# Editing a minibinder against Rpo11

The target is DNA-directed RNA polymerase subunit Rpo11 from Methanococcus maripaludis.

Target sequence: MNYVNILEKSKNFIELELVNDDHSLSNLIKEVLLSKKGVILASYGVEHPVLDPDTGRYISNPRIMLKTDAKTDAEKVLKEALKDIVDLCNKTLKEL

Starting binder: SSLIEEKLNARRSTRRRHRRVRRLLRILERLRRLLGGDPEAQKEIAELFDRIAKALEEFIKQAPSEEAEELMKELEEFKKSN

Modelled complex:
């Protein structure tokens, strides 16, 4: 099952699509990326809902865009941000 | 306060806890996919799944519920897709 699609990937630009996300992860990725050095742009948006053929319901597939400066590898900074979110999940679990 | 109010507040607190666990499981599964080429991250996420499983087992012992058992099944399915 594909929850995540990589739409574009280059040294200084990445675009992702999160399938059927309620914006919780897409917003976290954006916020953490904006805190990283070398990040020029981190944003997310949804152009329009998509029909899910399995349920017959419309779902949102946010797209996250990351652009970095010439000195910063986009894939590396994205991986760092994702690991920071794993750490946040660990902290959240301790509070349960 | 009345006993009925206490039972309603406990149900609300339990439902909120289940929603937080469900959201956490979905976030961790997507992070597992995004970090597929990182064995250290995979190990960390697997340990978090195990800790969530232990917490759910404790919730079921204290107050059996269909929602907690459904979350356990969802977690086990995520672990198998690894």
């Amino acid at each position: 099952m594909n929850y995540v699609n990589i739409l574009e990937k280059s040294k200084n630009f990445i675009e992702l699509e999160l399938v059927n996300d309620d914006h919780s992860l897409s917003n976290l990725i954006k916020e953490v990326l904006l805190s990283k050095k070398g990040v020029i742009l981190a944003s997310y948006g949804v152009e329009h809902p998509v029909l899910d053929p399995d349920t017959g319901r419309y779902i949102s597939n946010p797209r996250i865009m990351l652009k970095t400066d010439a000195k910063t590898d986009a894939e590396k900074v994205l991986k760092e941000a994702l690991k920071d979110i794993v750490d946040l999940c660990n902290k959240t679990l301790k509070e349960l | 306060s009345s006993l009925i109010e206490e039972k309603l507040n406990a149900r609300r607190s339990t439902r909120r806890r289940h929603r937080r666990v469900r959201r956490l499981l979905r976030i961790l599964e997507r992070l597992r996919r995004l970090l597929g080429g990182d064995p250290e991250a995979q190990k960390e996420i697997a340990e978090l799944f195990d800790r969530i499983a232990k917490a759910l087992e404790e919730f079921i012992k204290q107050a059996p519920s269909e929602e907690a058992e459904e979350l356990m099944k969802e977690l086990e399915e995520f672990k198998k897709s690894n």

All structures and binding effects here are computed, not measured.

## The edges of the helical interface

Round 1: what does p.Glu29Gln/p.Glu44Leu do? The binder's Glu29 touches target Tyr3, while Glu44 lies against target Val86, near the like-charged Asp87.

Prediction: Binding weakens. Leu44 retains Val86, but Gln29 lets go of Tyr3, perhaps outweighing any relief from charge repulsion.

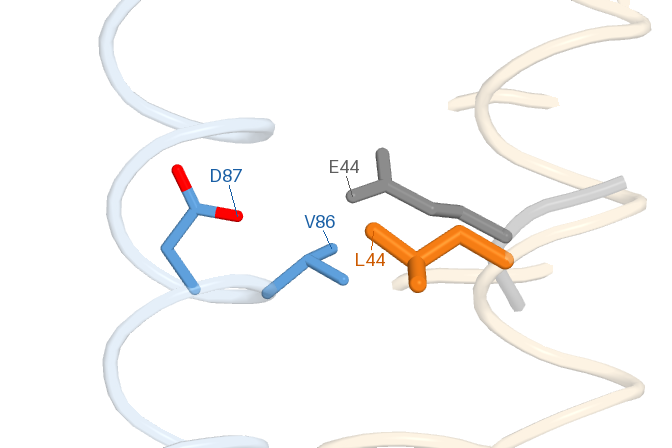
The p.Glu44Leu edit near Val86 and Asp87, with the old side chain gray, the new one orange and target residues blue. Here and below, any dashes link polar atoms that lie close in one sampled model; the description keeps to bonds found in a majority of the models.

Round 2: how does p.Arg33Lys/p.Asp38Gly fare? Arg33 in the first helix rests on target Tyr3, and Asp38 in the following loop forms a salt bridge with target Lys83.

Prediction: The complex is greatly destabilized, with no reliable pose. Glycine cannot form that bridge and may loosen the loop, though Lys33 could also contribute.

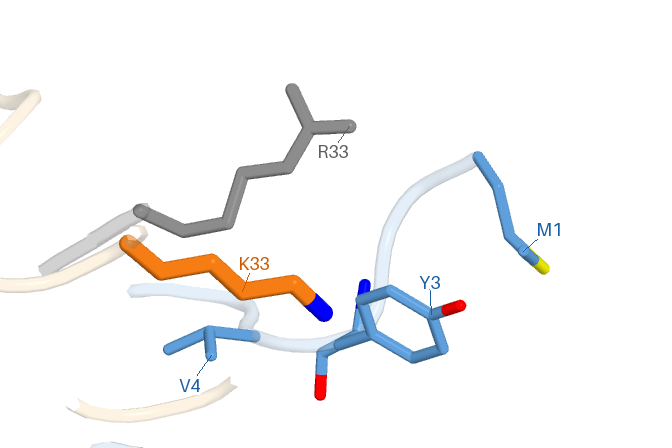
The p.Arg33Lys edit, overlaid on the parent pose, near target Met1, Tyr3 and Val4.

Round 3: what about p.Val21Met/p.Arg51Gln? Val21 grazes target Leu96, while Arg51 in the second helix hydrogen-bonds to target Asn90 and touches Leu93.

Prediction: The modelled interface is about as good as before. Met21 packs against Leu93 and Leu96, while Gln51 keeps Leu93 but loses the hydrogen bond, so gain and loss may cancel. The edits are not kept.

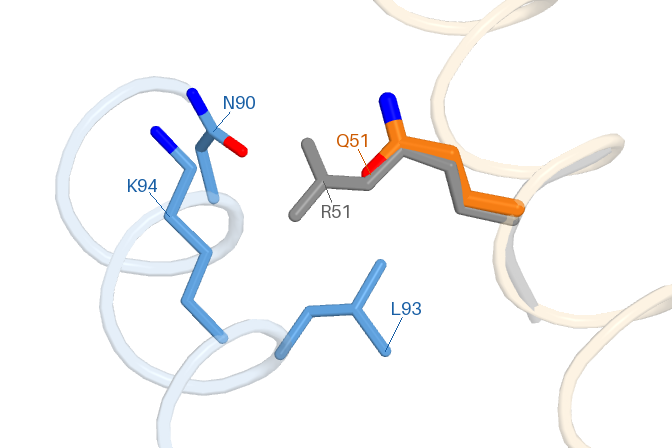
The p.Arg51Gln edit beside target Asn90, Leu93 and Lys94.

Round 4: what follows from p.Arg23Ser/p.Leu48Asp? Arg23 brushes target Ser24, and Leu48 lies against target Asn90.

Prediction: The calculation strongly disfavors the pair and finds no dependable pose. Burying a charge near the target's hydrophobic helix face is a plausible cost, though Ser23 may share the blame.

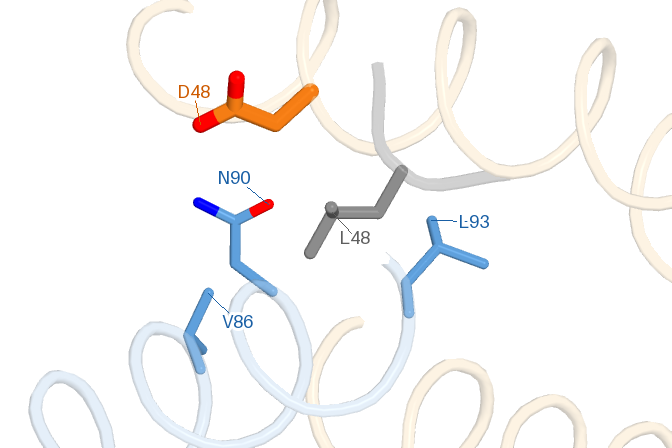
The p.Leu48Asp edit, overlaid on the parent pose, near target Val86, Asn90 and Leu93.

Round 5: what happens with p.Arg30Ser? Arg30 packs against target Tyr3, Asp21 and Leu25, forms a salt bridge with Asp21, and hydrogen-bonds to the backbone of Val19 and Asn20.

Prediction: The variant binds more weakly. Ser30 only skims Leu25, and is probably too short to replace arginine's packing and polar network.

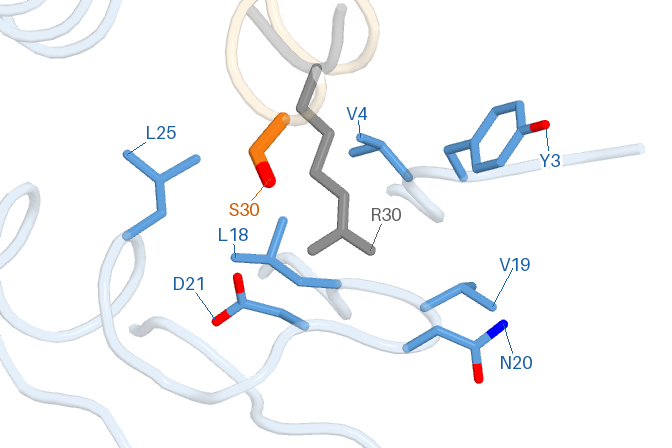
The p.Arg30Ser edit among target Tyr3, Val19, Asn20, Asp21 and Leu25.

## Along the target's C-terminal helix

Round 6: does p.Ile52Thr matter? Ile52, in the binder's second helix, packs against target Leu93.

Prediction: Binding is essentially unchanged, and the parent sequence stays. Thr52 makes only faint contact with Leu93, suggesting that a smaller, similarly branched side chain is tolerated.

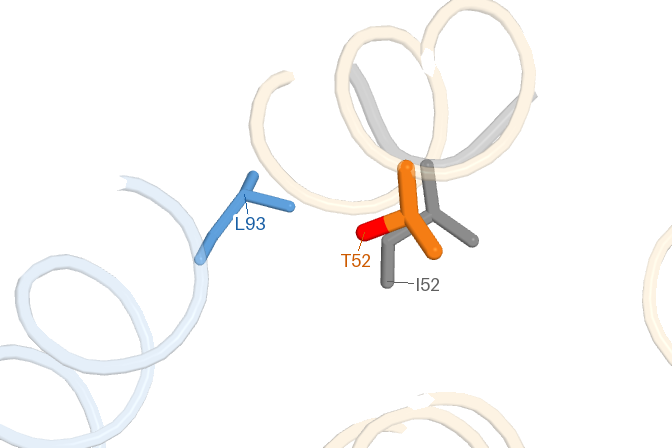
The p.Ile52Thr edit opposite target Leu93.

Round 7: what does p.Ile52His do at the same contact with target Leu93?

Prediction: The modelled interface deteriorates sharply. His52 still reaches Leu93, but the pose shifts, separating binder Arg20 from target Leu96 and binder Arg51 from Leu93. Since threonine is tolerated, the ring's bulk and shape are likelier problems than polarity alone.

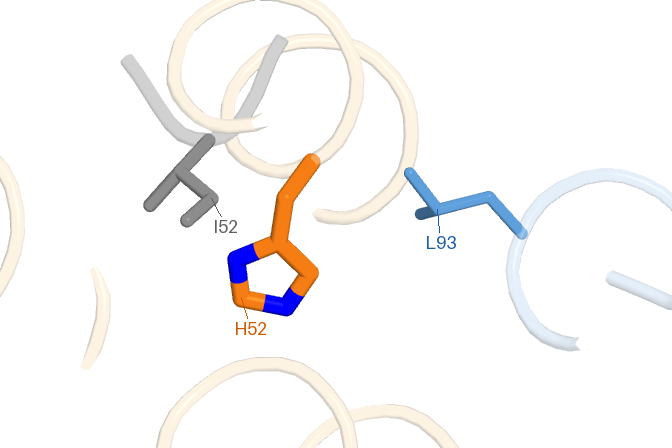
The p.Ile52His edit opposite target Leu93.

Round 8: how does p.Leu24Asn/p.Ile45Phe perform? Leu24 sits against target Cys89 and Leu93, and Ile45 against target Val86.

Prediction: Binding is much weaker, and the model cannot settle on a pose. Asparagine may suit this greasy patch poorly, or phenylalanine may crowd Val86.

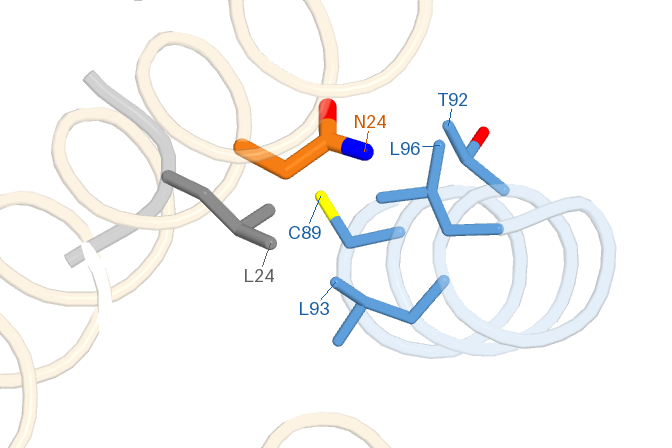
The p.Leu24Asn edit near target Cys89, Thr92, Leu93 and Leu96.

Round 9: what comes of p.Val21Lys/p.Leu24Ile? Val21 lightly touches target Leu96, and Leu24 covers target Cys89 and Leu93.

Prediction: The pair strongly destabilizes the complex, leaving its arrangement uncertain. Isoleucine preserves hydrophobicity, so leucine's particular shape may matter, but lysine's charge near Leu96 could equally be responsible.

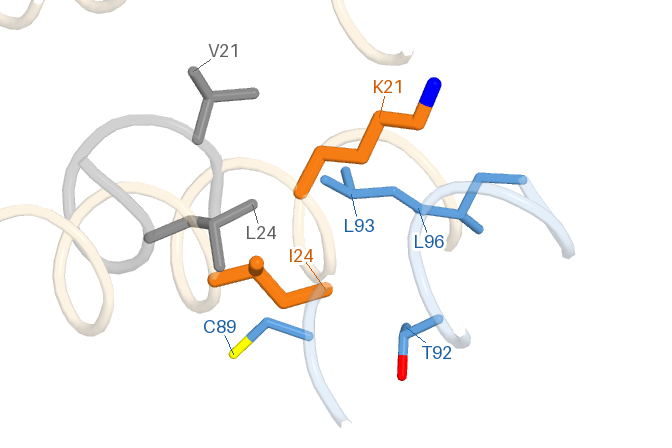
The p.Val21Lys/p.Leu24Ile edits near target Cys89, Thr92, Leu93 and Leu96.

Round 10: and p.Arg20Tyr/p.Leu35Gln? Toward opposite ends of the contact surface, Arg20 meets target Leu96 and Leu35 meets target Leu82 and Lys83.

Prediction: This variant binds far more weakly, and no trustworthy pose emerges. Polar glutamine may cover Leu82 poorly, although its effect cannot be separated from the tyrosine's.

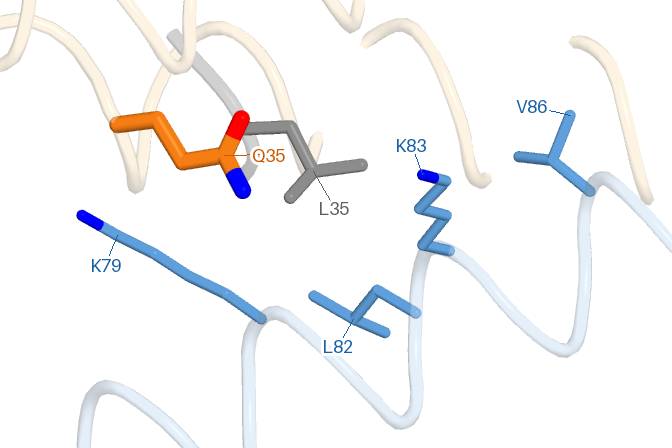
The p.Leu35Gln edit near target Lys79, Leu82, Lys83 and Val86.

Round 11: what is the effect of p.Ala55Gln? Ala55, in the second helix, has no consistent contact with the target.

Prediction: The edit strengthens binding and joins the parent sequence. Gln55 just reaches target Leu93 and Leu96. Its length may help cover the rim of this patch, though such light contacts are only a partial explanation.

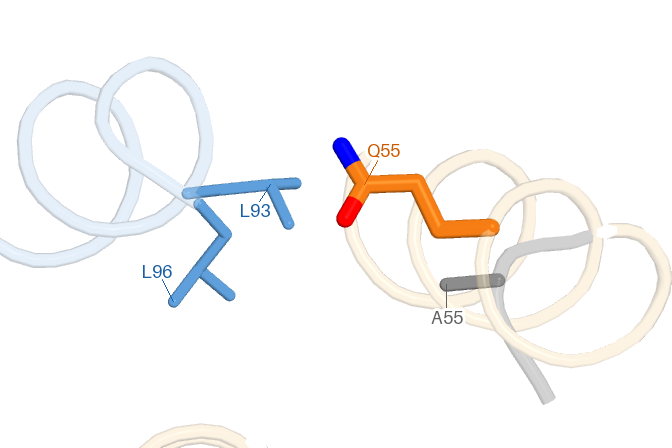
The p.Ala55Gln edit beside target Leu93 and Leu96.

## The target's loops and the neighboring helix face

Round 12: how does the parent sequence respond to p.Arg20Lys/p.Arg30Ser? Arg20 now forms a salt bridge with target Glu95 besides touching Leu96. Arg30 contacts target Tyr3 and Leu25 and pairs with Asp21.

Prediction: Binding weakens greatly. Both salt bridges disappear, as does binder Leu34's contact with Tyr3. Lys20 keeps Leu96, while Ser30 only brushes target Asn2, Val4 and Leu25. Serine is disfavored by itself in round 5, so it probably accounts for part of the loss.

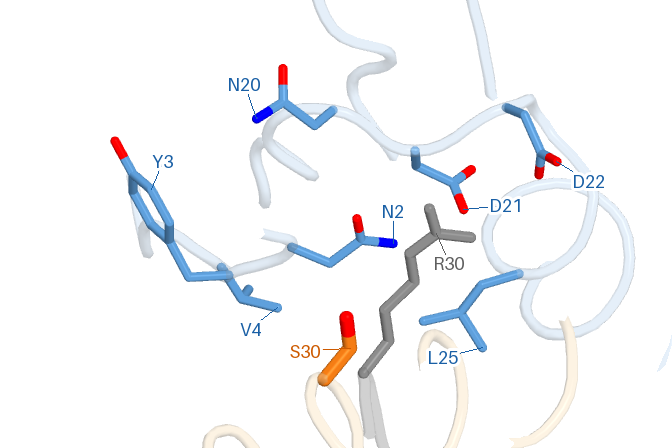
The p.Arg30Ser edit near target Asn2, Tyr3, Val4, Asp21 and Leu25.

Round 13: what does p.Leu31Gly/p.Leu48Met bring? Leu31 nestles among target Leu82, Ile85 and Val86, while Leu48 touches target Asn90.

Prediction: The calculation heavily disfavors the variant and cannot place it reliably. Glycine removes a central hydrophobic side chain and tends to loosen helices, making it the likelier cause, though Met48 is not tested alone.

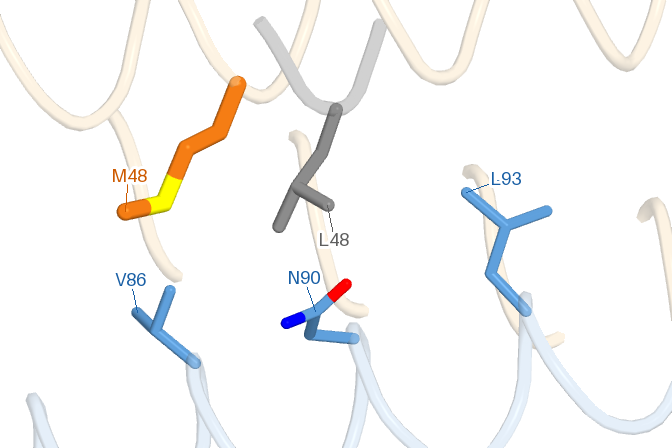
The p.Leu48Met edit, overlaid on the parent pose, near target Val86, Asn90 and Leu93.

Round 14: where does p.Arg33Glu/p.Glu44Trp lead? Arg33 leans on target Tyr3, and Glu44 touches target Val86 close to the negative Asp87.

Prediction: The modelled interface improves, and both edits are carried forward. Glu33 still packs against Tyr3 and adds a hydrogen bond to its backbone. Trp44 lies against target Lys79 and Lys83, whose long side chains suit an aromatic ring. Either edit could drive the gain; relieving repulsion need not suffice, given round 1.

Elsewhere, binder Arg23 gains a salt bridge to target Asp22, Arg30 touches Asp22, and Ile27 touches target Leu25. The binder loses its bridges to Glu95 and Asp21, and Leu28's contact with target Cys89.

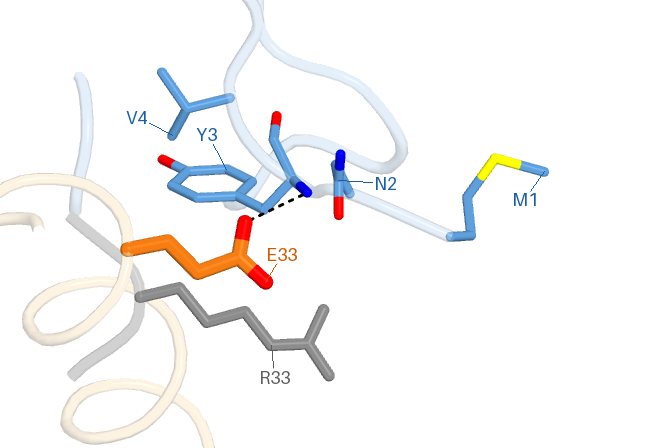
The p.Arg33Glu edit beside target Met1, Asn2, Tyr3 and Val4.

## Around target Leu93, Leu96 and Asp22

Round 15: what happens with p.Gln55Asp? In the parent sequence, Gln55 now packs against target Leu93.

Prediction: The complex is substantially destabilized. Asp55 hardly reaches Leu93. Binder Leu28 regains target Cys89, but Arg23 loses target Asp22, and Glu40 and Trp44 lose target Lys79. A short, charged side chain probably fits this hydrophobic rim poorly.

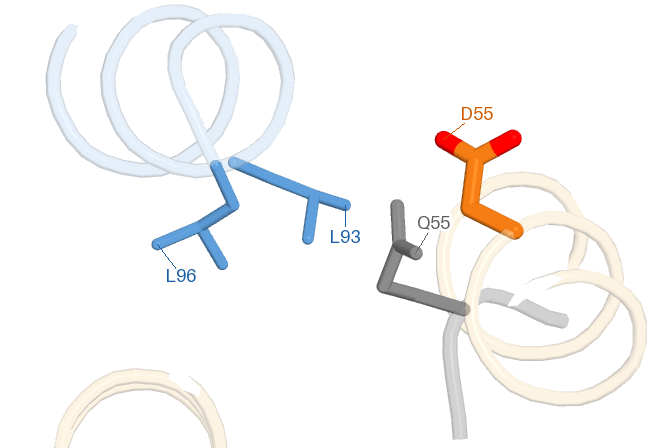
The p.Gln55Asp edit beside target Leu93 and Leu96.

Round 16: how does p.Arg20Val/p.Ala68Gly compare? Arg20 touches target Leu96, while Ala68 in the third helix makes no lasting target contact.

Prediction: The variant binds more tightly and becomes the parent sequence. Val20 keeps Leu96, and Gly68 stays clear of the target. A compact hydrophobic residue may suit Leu96, but the unchanged contacts do not explain the gain or assign it to either edit.

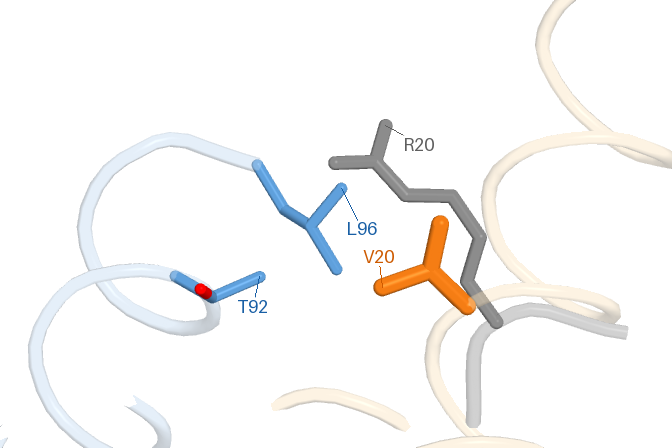
The p.Arg20Val edit near target Thr92 and Leu96.

Round 17: what results from p.Arg23Ser/p.Arg30Ile? Arg23 forms a salt bridge with target Asp22. Arg30 packs against target Tyr3, Asp22 and Leu25 and hydrogen-bonds to the backbone of Asn20.

Prediction: Binding weakens and the pose shifts, so the edits are dropped. Ser23 grazes target Leu25 and Cys89, while Ile30 contacts target Tyr3, Val4, Leu18 and Leu82. Binder Arg16 takes over Leu96, Val20 moves to target Cys89 and Leu93, and Leu24 loses target Thr92 and Leu93. The new packing apparently cannot replace the arginines' polar anchors.

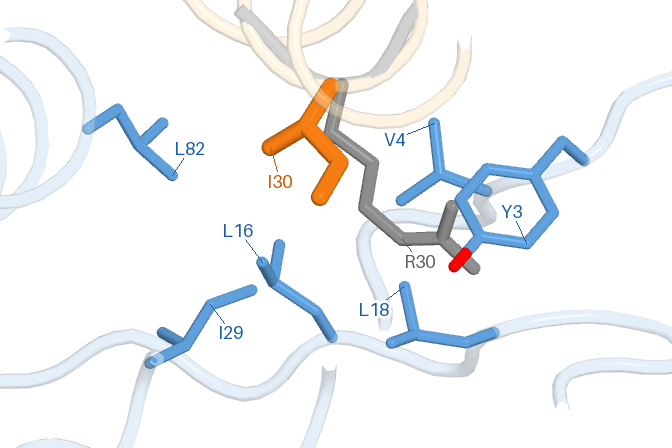
The p.Arg30Ile edit near target Tyr3, Val4, Leu18 and Leu82, with the parent binder overlaid on the new pose.

## What Rpo11 asks of a binder

The best design carries p.Arg20Val/p.Arg33Glu/p.Glu44Trp/p.Ala55Gln/p.Ala68Gly. It is predicted to bind far more tightly than the starting binder, with a confidently modelled interface.

Final sequence: SSLIEEKLNARRSTRRRHRVVRRLLRILERLRELLGGDPEAQKWIAELFDRIAKQLEEFIKQAPSEEGEELMKELEEFKKSN

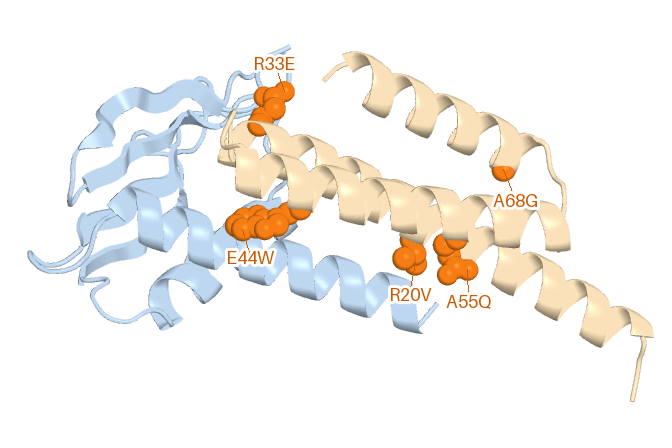
The final complex, with the target pale blue, the binder pale orange and side chains that differ from the start as orange spheres.

The predictions favor a hydrophobic center. Binder Leu24, Ile27, Leu31, Leu34, Leu35 and Leu48 cover target Leu25 and the helix face from Leu82 to Leu93. Binder Val20, Ile52, Gln55 and Phe59 extend the coverage around target Leu93 and Leu96.

Around this center, they favor polar anchors: binder Arg30 at the backbone of target Asn20, Arg23 at target Asp22, and Glu33 at the backbone of target Tyr3. Binder Asp38 and Glu40 pair with target Lys79, which Trp44 also covers.

Single edits argue against serine at binder position 30, histidine at 52 and aspartate at 55. Paired edits suggest, less certainly, avoiding polar or charged replacements for the central leucines, and glycine at 31 or 38.